# Side-chain swaps in a nanobody against a ClpX-type ZB domain

The starting design is a nanobody (VHH) modelled against a ClpX-type ZB domain-containing protein from Planctomycetota. All structures and binding outcomes here come from computation, not experiment.

Target sequence, possibly one domain of the protein: MRKPGCNEDNVQMTDVMCDFCMQEWTETRPMVEGHQGSCICGDCLAAAYRVLVMVESAVPETPSKCVLCLELRSEPSWHMPAQPGTLPSGKDAPHACRRCVRQSAAVLQKVTEFGWRKPTA

Starting nanobody: EVQLVESGGRLVRTGGSLRLSCAASGFTPSLREVGWFRQAPGKEREVVAAINLGDGSTWHADSVKGRFTISRDNAKNTVYLQMNSLKPEDTAVYYCAARFPITLYEENYNYWGQGTQVTVSS

The two are predicted to dock like this:
């Protein structure tokens, strides 16, 4: 996501945050961007990949909106575990669907400059 | 920080040629794609051409194919738009834009220059 008040015509790296952990983009914290400036950082992507891709998950009772594709998804999704502080939590927390997590891992791993790899068991 | 600066826009006559430059500064290893866009008065901004900085592949809009060529000089961190056989309808402000290194969708250009005016007289 973009920080409030950023110049949309000249977005800088410091204007970009992960939608899930709220940490800024850095040279050591790569991001994958979805629709409308949504972002998932490498650390959140690894956590989501472990939960959604490496483990079979039950189909949820109700669809959740994926922040990366902006679609209501009837497939398993991931959100940050509840944390003390200012992060969104519960059903209002941002969700990433399995499809977007899988796609994001594929594209991030191809960019060797960041050294990011899919999690292993 | 990444910054994009366009240059080379000027007045040219119909049938003339012009080369636009887009110089990137800051941390450039994060750039994956650069595009040239244009906006004529009263019209929506449209994509003209794009180049992938990883593999060098290019794309050109049908309206400019055979006349415009996007290219790069990796040593100078610069992308060019060579514009030949210019027509009055090519008159516009030309912008270069770059996307953040990794995106799931091609519509997400995150870095924009200020624009350079190209005017083609009859």
């Amino acid at each position: 996501m973009r920080k409030p008040g950023c110049n949309e015509d000249n977005v800088q790296m410091t204007d970009v945050m992960c939608d899930f952990c709220m940490q800024e983009w850095t040279e050591t914290r790569p991001m994958v961007e979805g629709h409308q400036g949504s972002c998932i950082c490498g650390d959140c992507l690894a956590a989501a990949y472990r939960v959604l891709v490496m483990v079979e998950s039950a189909v949820p009772e109700t669809p959740s909106k994926c922040v990366l594709c902006l679609e209501l998804r009837s497939e398993p999704s991931w959100h940050m575990p509840a944390q003390p502080g200012t992060l969104p939590s519960g059903k209002d927390a941002p969700h990433a669907c399995r499809r977007c997590v899988r796609q994001s891992a594929a594209v991030l791993q191809k960019v060797t400059e960041f050294g990011w790899r899919k999690p292993t068991a | 920080e990444v910054q994009l600066v366009e240059s080379g826009g000027r007045l040219v006559r119909t049938g003339g040629s012009l080369r636009l430059s887009c110089a990137a500064s800051g941390f450039t290893p994060s750039l994956r794609e650069v595009g040239w866009f244009r906006q004529a008065p009263g019209k929506e901004r449209e994509v003209v051409a794009a180049i992938n900085l990883g593999d060098g592949s290019t794309w050109h809009a049908d309206s400019v194919k055979g006349r415009f060529t996007i290219s790069r000089d990796n040593a100078k961190n610069t992308v060019y738009l060579q514009m030949n056989s210019l027509k009055p309808e090519d008159t516009a402000v030309y912008y270069c834009a770059a996307r953040f290194p990794i995106t799931l969708y091609e519509e997400n250009y995150n870095y924009w220059g200020q624009g350079t005016q190209v005017t083609v007289s009859s």

Numbering runs sequentially along each chain, with no antibody scheme. CDR3 supplies most of the interface. Its I102 and L104 form backbone hydrogen bonds with target strand residue E33 while their side chains reach helical residues nearby, and its F100 and Y111 lie around target M13. In CDR1, F27 and S30 meet target W25, and R32 makes a salt bridge with target E113.

Every swap is in the binder. Each variant is built on and compared with the reference, meaning the best design so far.

## 1. F27->K

F27 rests against target W25 and E27. With lysine there, the prediction is about level, so the start remains the reference. K27 finds no lasting partner, which suggests the ring's contacts contribute little.

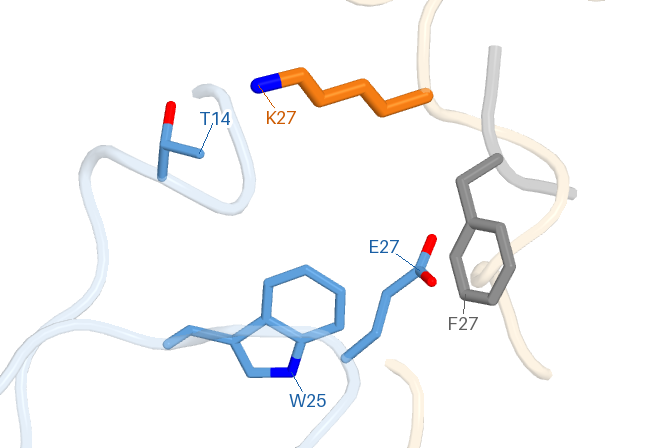
F27->K near target T14, W25 and E27, with the old side chain gray, the new one orange and target residues blue. These views use one predicted model apiece and draw its polar contacts as dashes; the discussion ignores those that don't recur across predictions.

## 2. F100->M/L104->I

F100 touches target M13, W25 and M31, while L104 touches target V32 and Q103. The pair comes out behind in the prediction and is dropped. The variant cannot be placed reliably on the target, so contacts offer no explanation, and neither swap can be blamed alone.

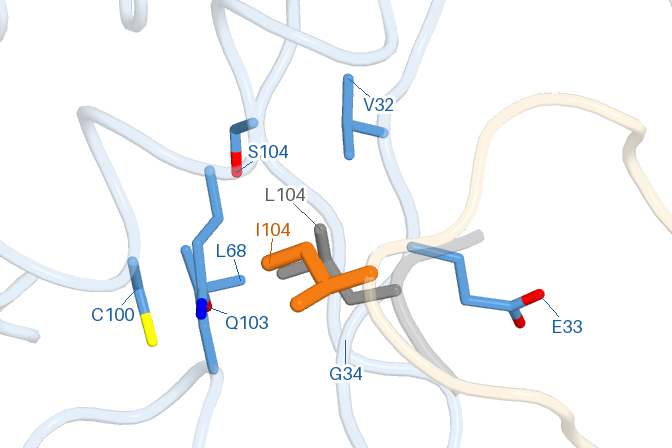
L104->I among target V32, E33, Q103 and S104.

## 3. P101->L

P101 has no consistent contact with the target. Leucine comes out ahead in the prediction and joins the reference. L101 reaches target V16 and E33, binder P29 now meets target M13, and binder N108 hydrogen-bonds to target E33. Leucine probably covers surface that proline left unused, and may also let the loop settle differently.

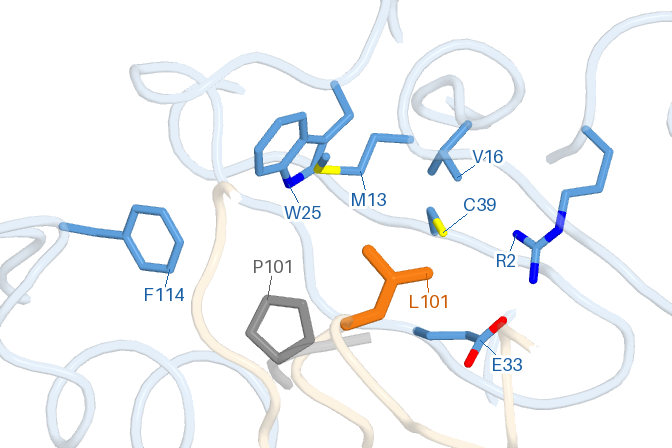
P101->L beside target M13, V16, W25 and E33.

## 4. I102->P

I102 sits in a hydrophobic patch of target V107, L108, V111 and F114. The prediction puts proline behind, so isoleucine stays. P102 keeps the backbone bond to target E33 but loses target V107 and L108, and several contacts that arrived with L101 disappear. The short ring likely cannot span the patch.

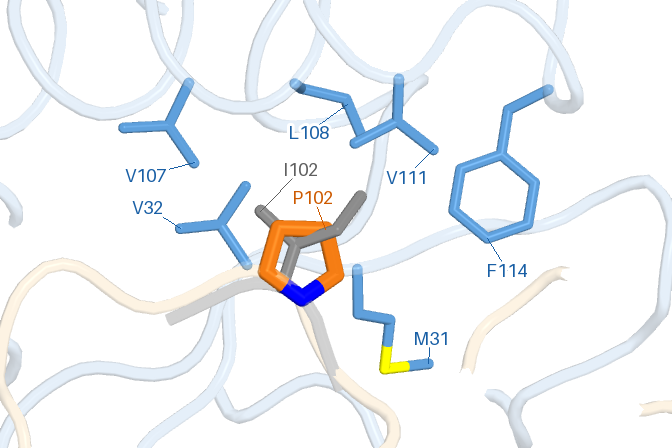
I102->P facing target V107, L108, V111 and F114.

## 5. L101->F

L101 lies against target V16 and E33. This variant falls behind in the prediction and is set aside. Phenylalanine touches the same residues, but binder P29 loses target M13 and binder R32 loses target V111. Accommodating the rigid ring may shift CDR1.

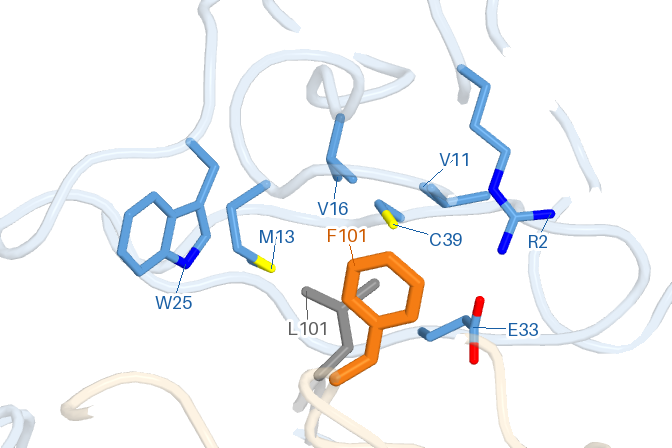
L101->F near target M13, V16, W25 and E33.

## 6. Y111->L

In the reference, Y111 leans on target loop residues V11 and Q12. The swap moves the design ahead in the prediction and is carried forward. L111 contacts target N10 instead, and binder W112 gains a backbone hydrogen bond with target D9. Binder E107 bonds to target H35, while binder N108 lets go of target E33 and G34. A smaller side chain plausibly lets the target loop pair with the binder's backbone.

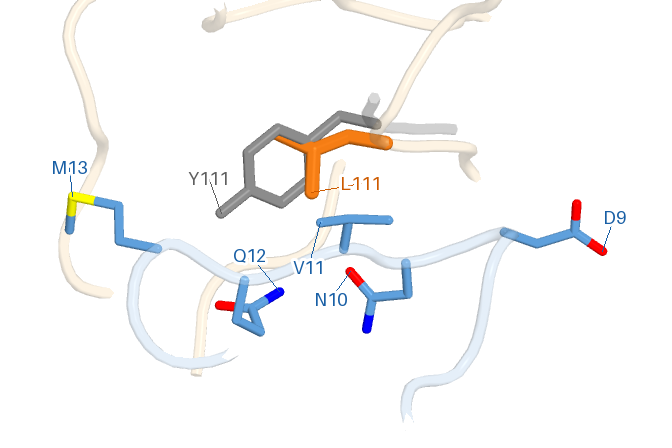
Y111->L alongside target residues D9 to M13.

## 7. I102->L/L111->V

I102 contacts target V107, V111 and F114, and L111 contacts target N10. The predicted result is roughly a tie, leaving the reference unchanged. L102 keeps its backbone bond and adds target L108, whereas the new valine only grazes target D9 to V11. Both swaps may be harmless, or a gain may offset a loss.

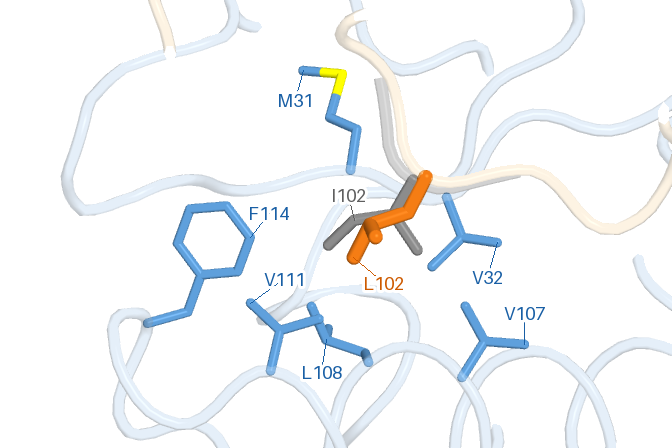
I102->L against target V107, L108, V111 and F114.

## 8. Y109->G

Y109 makes only glancing contact with target E8. Glycine lands far behind in the prediction and is not kept. No dependable binding geometry emerges, and so faint a contact hardly explains the drop. Tyrosine may support the shape of CDR3, which a flexible glycine could loosen.

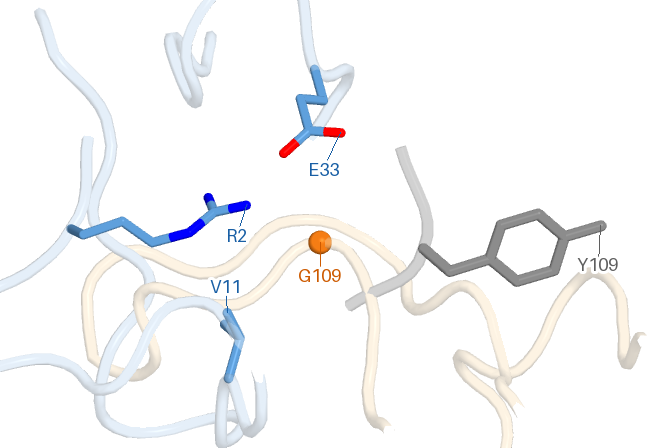
Y109->G laid onto the reference's pose, near target R2, V11 and E33.

## 9. F100->I/N108->R

F100 now nestles among target V11, Q12, M13 and V16, while N108 has no persistent target partner. Together the swaps come out ahead in the prediction, and both enter the reference. I100 touches target V11 and W25, and R108 still holds no stable contact. Binder T103 trades its hydrogen bond to target E33 for simple packing. Isoleucine may fit better, or arginine may suit the acidic residues nearby, but this variant cannot separate the two.

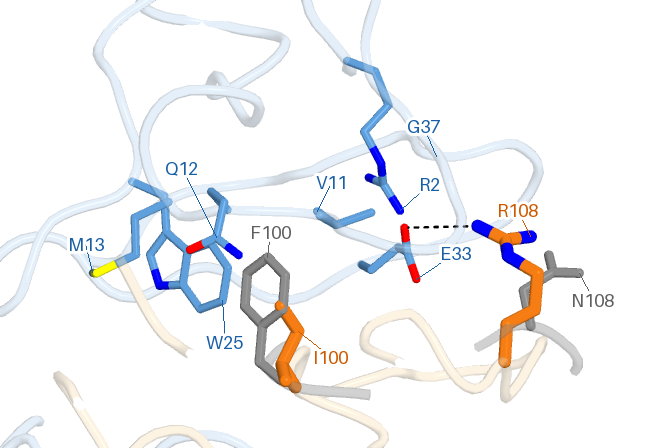
F100->I/N108->R with target V11, M13, W25 and E33.

## 10. L101->R

Here L101 touches target W25 and E33. The prediction leaves arginine far behind, and leucine is retained. R101 forms a salt bridge with target E33 but also approaches the positively charged target R2. Binder I100, L111 and W112 lose their respective contacts with target V11, N10 and D9. Repulsion and a loosened target loop probably outweigh the new ion pair.

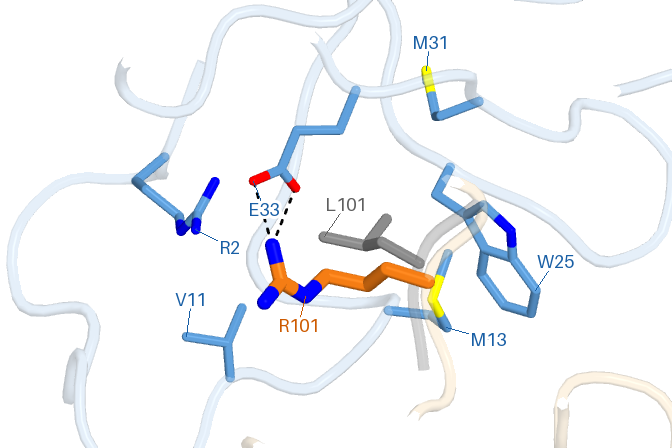
L101->R among target R2, V11, M13 and E33.

## 11. N110->I

N110 pairs its backbone with target N10 and V11 and also rests against the latter. Isoleucine finishes behind in the prediction, so asparagine remains. Those contacts all survive, and only the one between binder I100 and target V11 is lost, which explains little. A polar side chain may be more comfortable near the charged target R2 and E8.

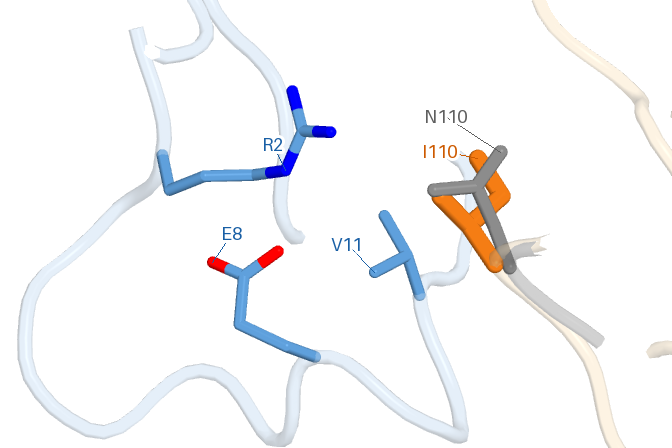
N110->I near target R2, E8 and V11.

## 12. I100->F/L104->N

I100 meets target V11 and W25, and L104 tucks against target V32, C100, Q103 and V107. This combination comes out far behind in the prediction and is discarded. F100 contacts target V11, Q12 and M13. N104 keeps the backbone bond and adds a hydrogen bond to target S104, but of leucine's packing partners retains only target Q103. Lost hydrophobic contact is a likely cost, though phenylalanine may contribute.

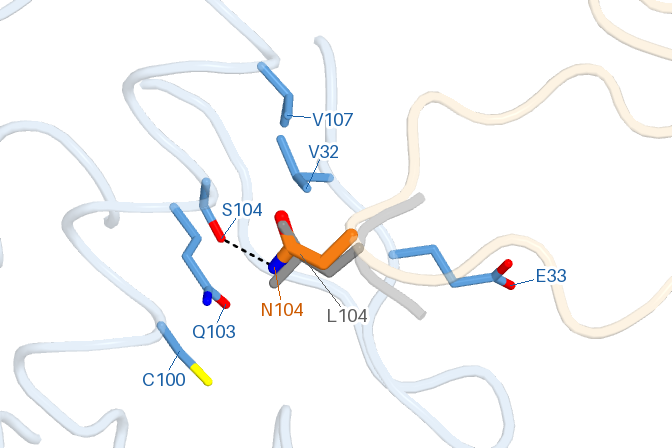
L104->N beside target V32, C100, Q103, S104 and V107.

## 13. F27->K/I100->F

F27 now contacts target M13, and I100 contacts target V11 and W25. The variant ends up behind in the prediction, and the reference holds. K27 just brushes target M13, while F100 meets target Q12, M13, V16 and W25 but not V11. Since F27->K was neutral earlier, suspicion falls on I100->F, although the background differs. The larger drop in variant 12 then points to an added cost from L104->N.

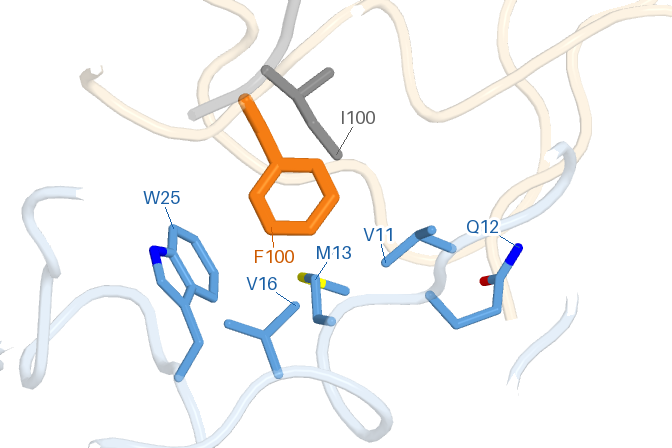
I100->F with target V11, Q12, M13, V16 and W25.

## 14. I100->R

I100, which spans target V11 and W25, is swapped alone. Arginine runs about even in the prediction and is not adopted. It hydrogen-bonds to the backbone of target V11 and lies along target M13, apparently making up for isoleucine's contacts.

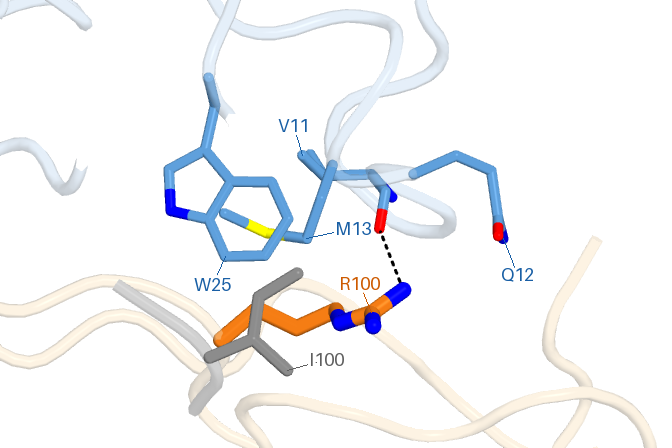
I100->R near target V11, Q12, M13 and W25.

## 15. L104->W

L104 touches target V32, C100, Q103 and V107 and pairs with the backbone of target E33. Tryptophan is neither clearly ahead nor behind in the prediction, so leucine stays. W104 additionally reaches target H35, L68 and C69 and hydrogen-bonds to target S104. However, it gives up target V32 and the backbone bond, and binder Y105 loses target C69. The gains and losses seem to cancel.

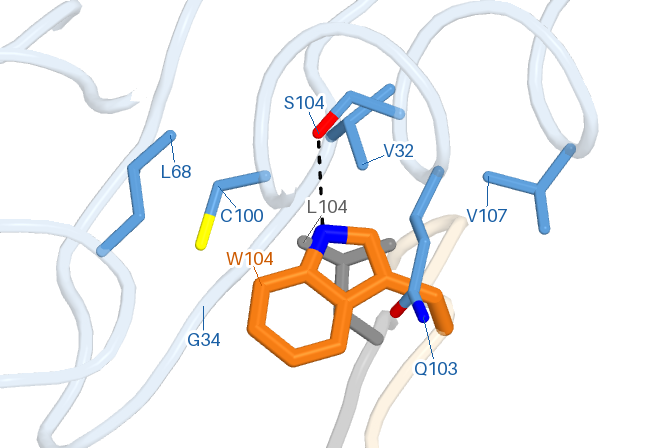
L104->W among target V32, L68, C100, Q103 and S104.

## The resulting design and what the target wants

The best design is variant 9, which carries P101->L/Y111->L/F100->I/N108->R. It comes out far ahead of the start in the prediction, with a confidently modelled interface.

Final nanobody: EVQLVESGGRLVRTGGSLRLSCAASGFTPSLREVGWFRQAPGKEREVVAAINLGDGSTWHADSVKGRFTISRDNAKNTVYLQMNSLKPEDTAVYYCAARILITLYEERYNLWGQGTQVTVSS

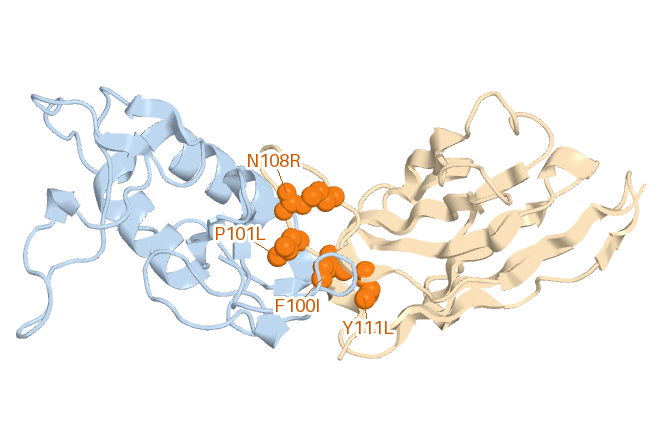
The final complex, with the target pale blue, the binder pale orange and side chains that differ from the start as orange spheres.

The predictions favor backbone pairing at two sites: binder 102 and 104 with target E33, and binder 110 and 112 with the target loop from D9 to V11. At the first, they favor hydrophobic side chains, with isoleucine or perhaps leucine at binder 102 and leucine or tryptophan at 104. At the second, they prefer asparagine to isoleucine at binder 110 and leucine to tyrosine at 111. Binder 101 does best with leucine, while 100 accepts isoleucine or arginine, both assessed alongside R108.

In the binder, the predictions argue against arginine, phenylalanine or proline at 101, proline at 102, and probably asparagine at 104 and phenylalanine at 100. They also strongly favor keeping Y109 over glycine, even though it scarcely meets the target.